# A nanobody interface with the S4 domain-containing protein YaaA

The starting design is a 120-residue nanobody that sits against YaaA, an S4 domain-containing protein from Tissierellia, using all three CDR loops and a little framework. All structures and binding outcomes here are computed predictions, not laboratory measurements.

Target sequence: MEEIIIDTEFIKLDSLLKYAAVVQTGADAKFFISEGLVLVDGEVETRRGRKIYDGMTVKILADEEVNLIVKKR

Starting nanobody: QVQLVESGGGVVQPGRSLRLSCAASGFTFENSGMGWYRQAPGKQRELVASIISSGRRTNYADSVKGRFTISRDNSKNTMYLQMNSLKPEDTAVYYCATLLATDGDAVDYWGQGTQVTVSS

This is the structural model for those sequences.
């Protein structure tokens, strides 16, 4: 589980994937999200603009599974 | 203001090594993922390596796997790229980059670049 620190109230899901360096481009973020390969708090999320707040978890089903938890500081 | 300053580029013979540094300031370095990108003349900029804020997860372009190593020292606000077994095709301007969260979006910040030339 990797902690991802933000200074803002939230980060959009597609931005989170780039910010955490899980993907390198918005196109890759869009692909993972639209294909149902991203879970927010355990449920598949297909909205790239889903707001991710403090304490929420994101799982990305890539070749190696990536597990993120967002923390506001 | 956000600043990323690359150093360590130069001209080297094939098979030699270089270590690039990226000095960061103006943001909370330990919170951000970082990456090295390169752009050869006439080509699009491509990812070389990336590293998560904790340093525990890295990613590499296939063309550099086994030869390059990305790392970071959060106490020095510095990211590194150790480039071993350099080849002429590694010739490019190398940029460090980060993304910062702003108003719920991720905004790109780039350094000025450092030239690496591998001459055969």
């Amino acid at each position: 589980m990797e902690e991802i620190i933000i200074d803002t109230e939230f980060i959009k899901l597609d931005s989170l994937l780039k910010y955490a360096a899980v993907v390198q481009t918005g196109a890759d973020a869009k692909f993972f999200i639209s294909e149902g390969l991203v879970l927010v708090d355990g449920e598949v999320e297909t909205r790239r603009g889903r707001k991710i707040y403090d304490g929420m978890t994101v799982k990305i089903l890539a070749d190696e599974e990536v597990n993120l938890i967002v923390k506001k500081r | 203001q956000v600043q990323l300053v690359e150093s360590g580029g130069g001209v080297v013979q094939p098979g030699r090594s270089l270590r690039l540094s990226c000095a960061a300031s103006g943001f909370t370095f330990e919170n951000s993922g970082m990456g090295w990108y390169r752009q050869a003349p006439g080509k699009q900029r491509e990812l070389v390596a990336s590293i998560i804020s904790s340093g525990r997860r890295t990613n590499y372009a296939d063309s550099v796997k086994g030869r390059f190593t990305i790392s970071r020292d959060n106490s020095k606000n510095t990211m590194y790229l150790q480039m071993n077994s350099l080849k002429p095709e590694d010739t490019a301007v190398y940029y460090c980059a980060t993304l910062l969260a702003t108003d719920g979006d991720a905004v790109d910040y780039w350094g000025q670049g450092t030239q690496v030339t591998v001459s055969s």

Numbering is sequential along each chain, with no antibody scheme applied. In CDR1, Asn31 rests on target Ile5 and hydrogen-bonds through its backbone to Tyr19. CDR2 faces the target's acidic Glu2 and Glu64, while binder Leu47 and Ser50 meet target Gln24. CDR3 lays Leu99 and Ala101 against target Tyr19, then runs past the target's Lys12 and Ser15. Each trial mutates the incumbent, the best design so far, and is compared with it.

## CDR3 along the target's Lys12 and Ser15

Trial 1 makes A106Q in CDR3 and ranks worse. Ala106 lies against target Ser15 and hydrogen-bonds to it through the backbone. The glutamine variant cannot be placed reliably, so crowding by the longer side chain is only an inference.

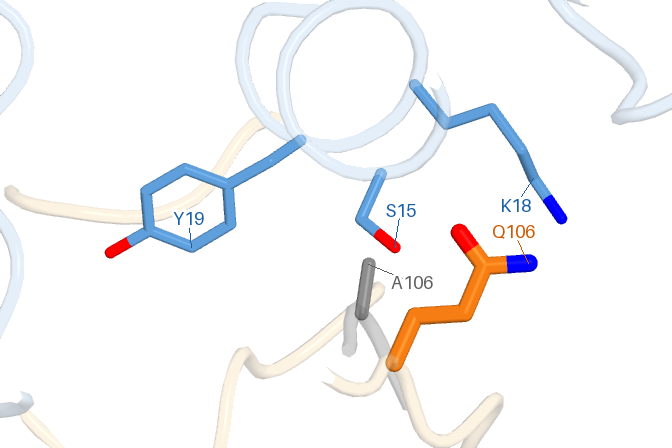
A106Q beside target Ser15, Lys18 and Tyr19, with the old side chain gray, the new one orange and target residues blue. Here and below, any dashes link polar atoms that lie close in one sampled model; the description keeps to bonds found in a majority of the models.

Trial 2 pairs N31M in CDR1 with G104M in CDR3, and is predicted to be damaging. Asn31 contacts target Ile5 and Tyr19, while Gly104 makes a backbone-to-backbone hydrogen bond with target Lys12. The double mutant has no dependable pose, and the two effects cannot be separated.

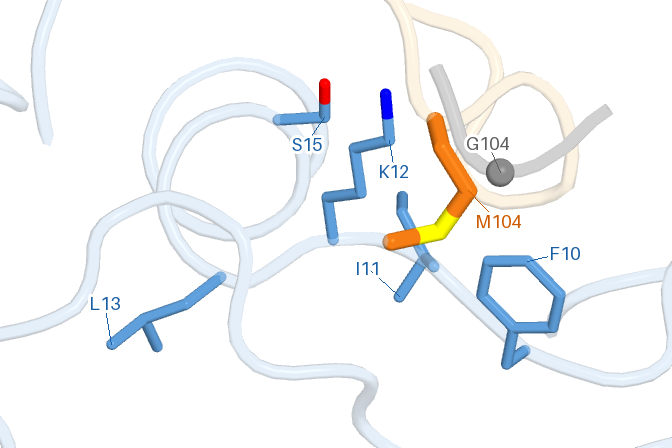
G104M, laid onto the incumbent's pose, near target Phe10, Ile11 and Lys12.

Trial 3, G104E alone, is inferior by the score. Glutamate might seem a natural partner for target Lys12, but no trustworthy arrangement emerges. Glycine's small size and backbone freedom may be what lets the main chains meet.

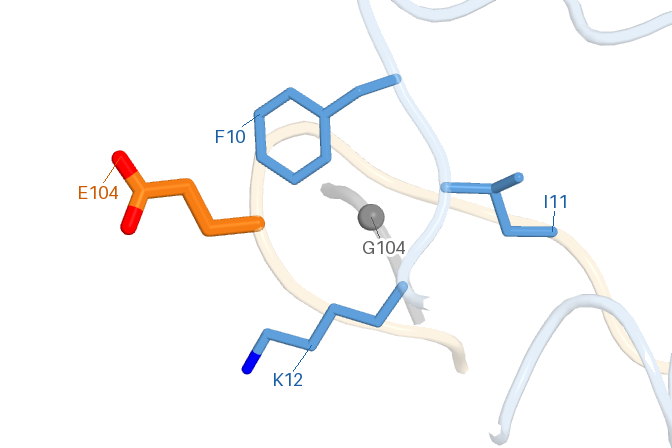
G104E with target Phe10, Ile11 and Lys12.

With G104L in trial 4, the modelled interaction gets weaker, and the pose is again uncertain. Since hydrophobic and charged replacements both lose ground, the likelier problem is giving up glycine at this backbone contact.

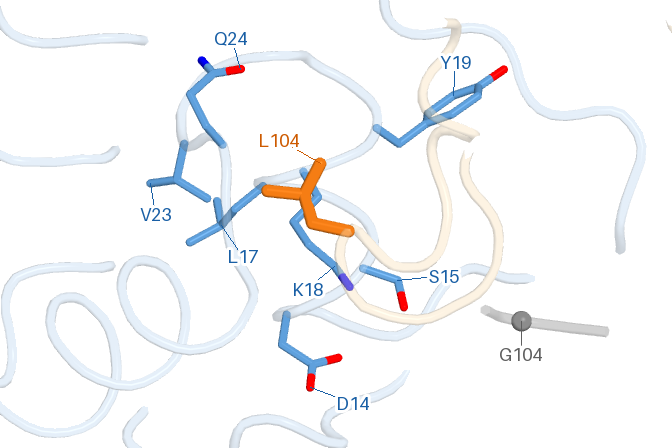
G104L, laid onto the incumbent's pose, with target residues including Ser15, Lys18 and Tyr19.

Trial 5 introduces D105P and is expected to give a weaker binder. Binder Asp105 forms a salt bridge with target Lys12. Proline removes the charge and restricts the backbone; either could matter, and the variant's placement is too uncertain to tell.

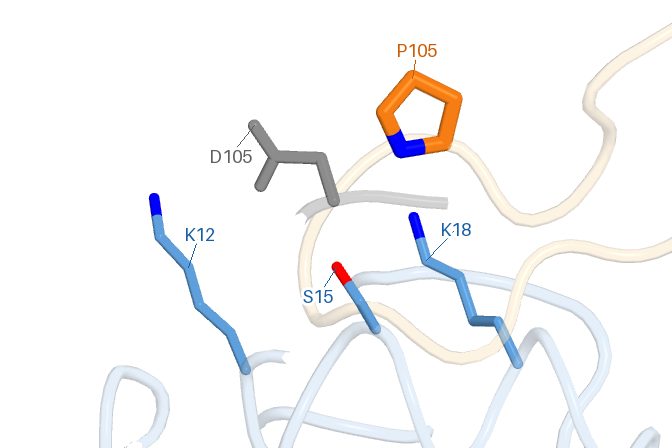
D105P, laid onto the incumbent's pose, near target Lys12, Ser15 and Lys18.

## CDR2 and the target's glutamates

In trial 6, R57M ranks worse. Binder Arg57 forms a salt bridge with target Glu64 and leans on Val66. Methionine offers a long side chain without the charge, which may be the cost, although there is no reliable pose to inspect.

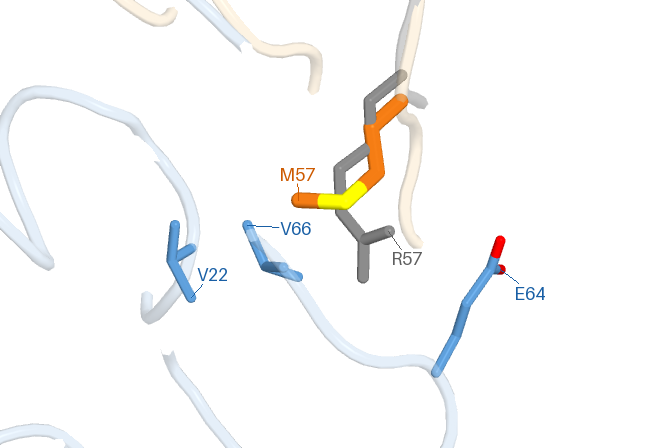
R57M with target Val22, Glu64 and Val66.

Trial 7, R57H, is predicted to be tolerated, ranking about level with the incumbent. His57 lies against target Glu2 and Val66 without the salt bridge, and binder Leu99 loses contact with target Tyr19. The Glu64 bridge thus looks dispensable, and a polar residue that also packs may suffice. The starting design remains the incumbent.

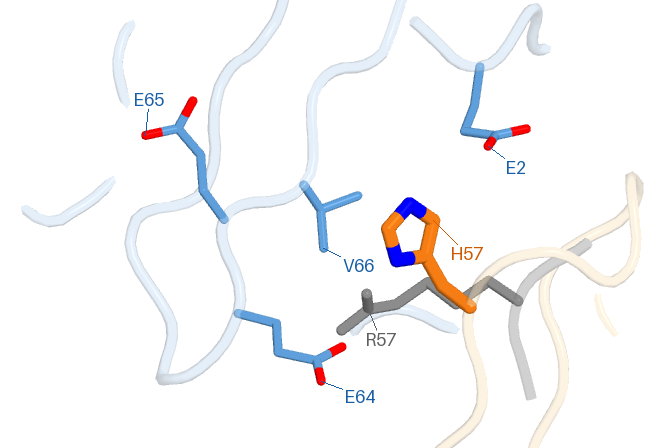
R57H with target Glu2, Glu64, Glu65 and Val66.

## CDR1 and CDR2 around the target's Tyr19 and Ala20

Trial 8 makes S32Y in CDR1, is superior by the score and becomes the incumbent. Ser32 only grazes target Tyr19, whereas tyrosine reaches target Asp7, packing against it and forming a hydrogen bond. That reach plausibly helps, but the whole pose also shifts. The backbone bond to target Tyr19 passes from binder Asn31 to Gly33, and binder Ile52 moves from target Glu2 to Ala20. Glu2 gives up its hydrogen bond with binder Ser54 and gains a salt bridge with Arg57.

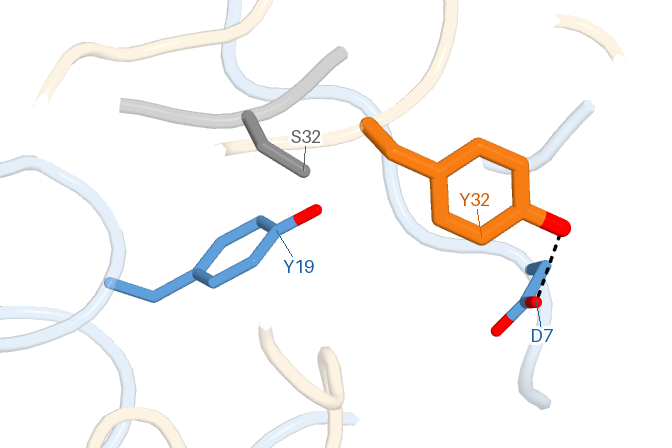
S32Y with target Asp7 and Tyr19.

S50G, in trial 9, ranks far worse. In this incumbent, CDR2's Ser50 merely brushes target Ala21, and the variant has no credible pose, so the contacts do not explain so large a drop. Glycine may loosen the base of the loop.

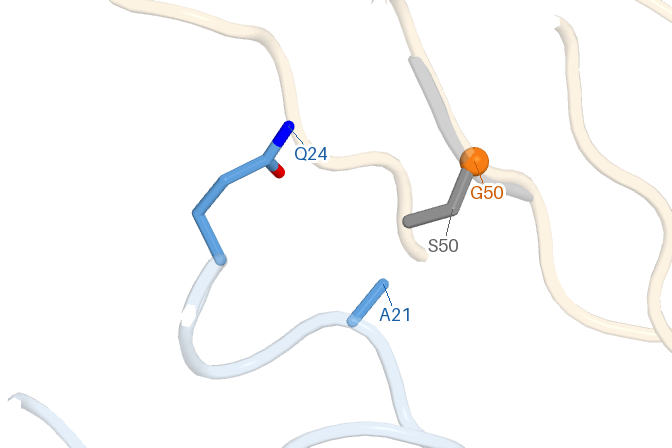
S50G with target Ala21 and Gln24.

Trial 10 tests I52N in CDR2, and the modelled interaction gets weaker. Isoleucine's packing against target Ile4 and Ala20 gives way to a hydrogen bond with Glu2, perhaps a poor exchange in this setting. As the pose shifts, binder Tyr32 transfers its packing from target Asp7 to Tyr19, and binder Gly33 loses its bond to Tyr19. Binder Arg57 trades packing against target Ala21 for hydrogen bonds to the Ala20 and Ala21 backbone.

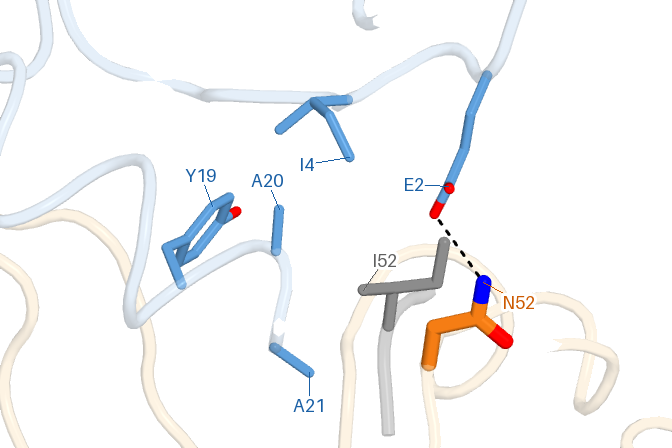
I52N with target Glu2, Ile4, Tyr19, Ala20 and Ala21.

## CDR3 beside the target's Thr8 and Ile11

Trial 11, A101V, is predicted to be advantageous and is carried forward with S32Y. Ala101 touches target Ile6 and Tyr19; valine sits against Thr8, Ile11 and Tyr19, where its branched side chain probably fills a largely nonpolar space better. The pose shifts much as in trial 10: binder Tyr32 moves its packing from target Asp7 to Tyr19, and binder Arg57 bonds to the target backbone at Ala20 and Ala21. Binder Gly33 and Ile52 release target Tyr19 and Ala20, respectively. Similar shifts thus accompany opposite outcomes and cannot alone explain either.

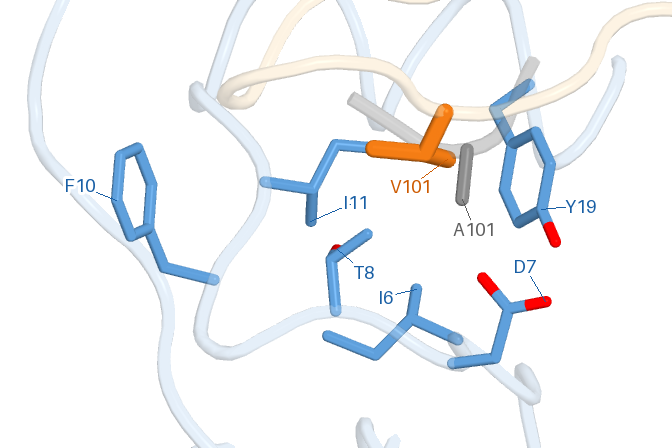
A101V with target residues including Ile6, Thr8, Ile11 and Tyr19.

In trial 12, D103S is inferior by the score. Aspartate and serine alike make only glancing contact with target Phe10 and Lys12, so the contacts offer no explanation. An effect on loop shape or longer-range charge attraction is possible.

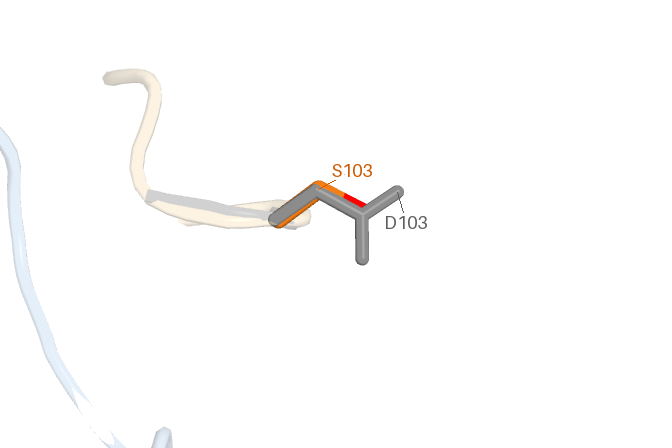
D103S, with no target residue close enough to be drawn.

Trial 13 makes V101M and is expected to give a far weaker binder. Methionine keeps valine's contacts with target Thr8, Ile11 and Tyr19 and adds Ile6, so lost contacts are not the explanation. With valine outranking both alanine and methionine, the site seems to prefer a compact, medium-sized group.

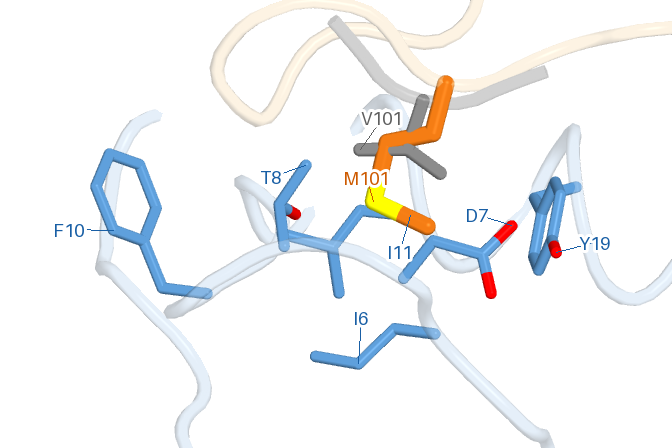
V101M with target residues including Ile6, Thr8, Ile11 and Tyr19.

## The loops facing the target's Tyr19, Lys12 and Glu2

Trial 14 combines N31Y and G33P in CDR1, ranks better and becomes the incumbent. Asn31 rests on target Ile5 and, by now, hydrogen-bonds to target Arg73. Tyr31 spreads across target Ile5, Asp7 and Arg73, with a backbone bond to Tyr19. Pro33 also meets Tyr19, where glycine has no steady contact, and binder Ile52 regains target Ala20. Broader packing and a stiffer loop could both help, but neither mutation can be credited alone.

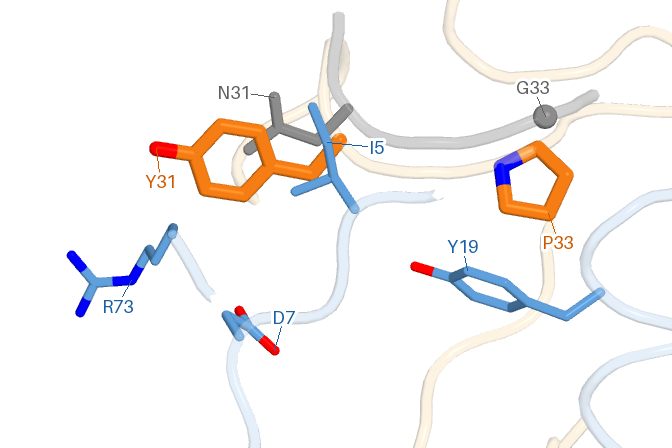
N31Y and G33P with target Ile5, Asp7, Tyr19 and Arg73.

Trial 15 applies G104E to this incumbent and is predicted to be severely damaging. Gly104 still pairs with the backbone of target Lys12, and the glutamate variant again cannot be positioned with confidence. The changes elsewhere apparently do not relax the preference for glycine.

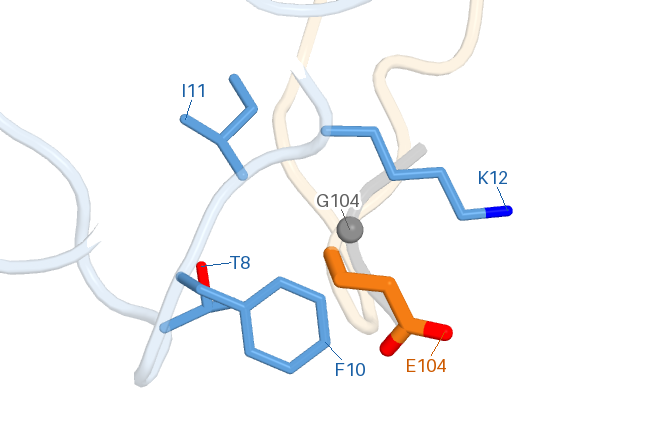
G104E with target Thr8, Phe10, Ile11 and Lys12.

With P33F in trial 16, the modelled interaction gets much weaker. Phenylalanine contacts target Ala21 in place of Tyr19. Binder Tyr31 loses both its packing with target Asp7 and its backbone bond to Tyr19, and binder Ile52 leaves target Ala20. The bulky ring, or the loss of proline's constraint, probably unseats its neighbours.

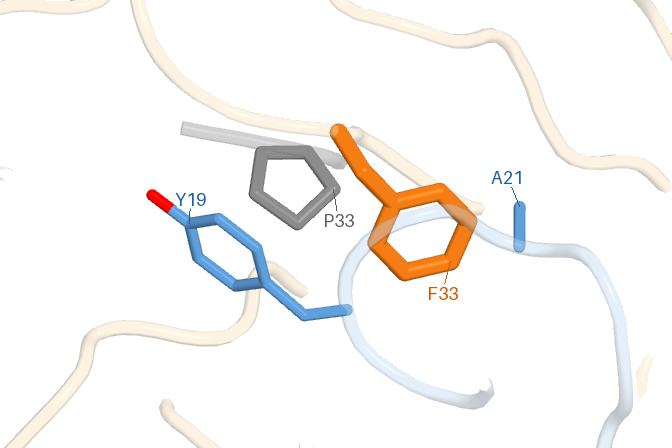
P33F with target Tyr19 and Ala21.

Trial 17 applies I52N to the same incumbent, is superior by the score and is kept. Asparagine again exchanges packing against target Ala20 for a hydrogen bond to Glu2. This time binder Arg57 moves its packing from target Glu2 to Val22, binder Asn59 settles against target Gln24, and binder Tyr31 leaves target Asp7. This mutation ranks worse in trial 10, so its value depends on context; the intervening changes at binder positions 31, 33 and 101 may seat CDR2 to suit the polar contact.

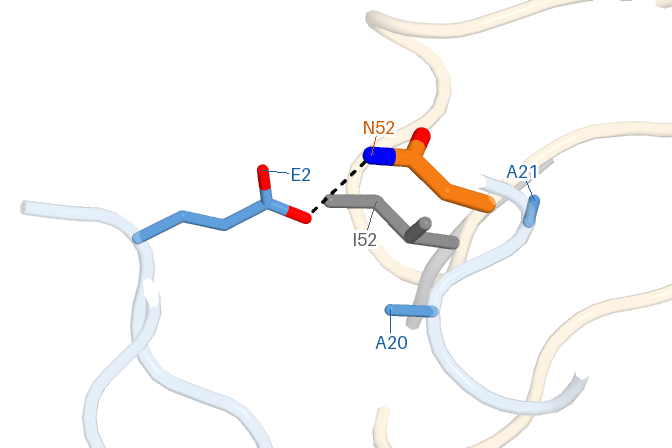
I52N with target Glu2, Ala20 and Ala21.

## The whole interface

The best design of the series carries N31Y, S32Y, G33P, I52N and A101V. It ranks far better than the start, and its interface is confidently predicted.

Final nanobody: QVQLVESGGGVVQPGRSLRLSCAASGFTFEYYPMGWYRQAPGKQRELVASINSSGRRTNYADSVKGRFTISRDNSKNTMYLQMNSLKPEDTAVYYCATLLVTDGDAVDYWGQGTQVTVSS

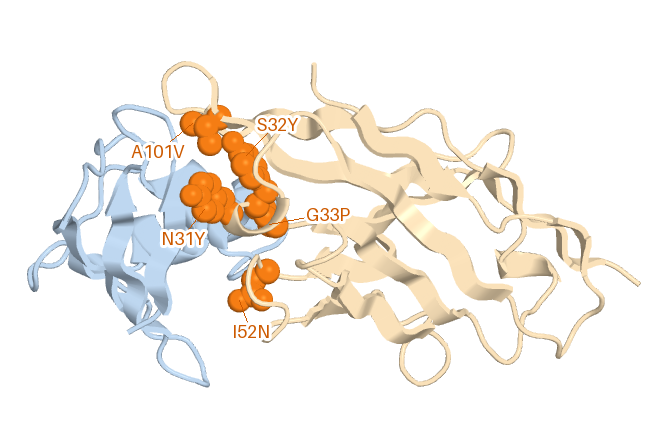
The final complex, with the target pale blue, the binder pale orange and side chains that differ from the start as orange spheres.

The predictions favor a binder that surrounds target Tyr19 with well-fitted nonpolar surface, supplied here by Tyr32, Pro33, Leu99 and Val101. Binder Tyr32 also hydrogen-bonds to target Asp7, while binder Tyr31, tested only alongside Pro33 when introduced, covers target Ile5 and Arg73.

With that packing in place, they favor polar side chains in CDR2: Asn52 and Arg57 toward target Glu2, Arg57 and Asn59 toward the target backbone around Ala21, and Ser50 toward target Gln24. In CDR3 they favor Gly104 and Asp105 for the backbone and charge of target Lys12, a small Ala106 against target Ser15, and retention of binder Asp103.

The predicted liabilities are long or bulky side chains at binder positions 33, 101 and 106, replacement of Gly104, proline at 105, methionine at 57 and glycine at 50. In these models, a side chain that fits its site counts for more than one that simply touches more of the target.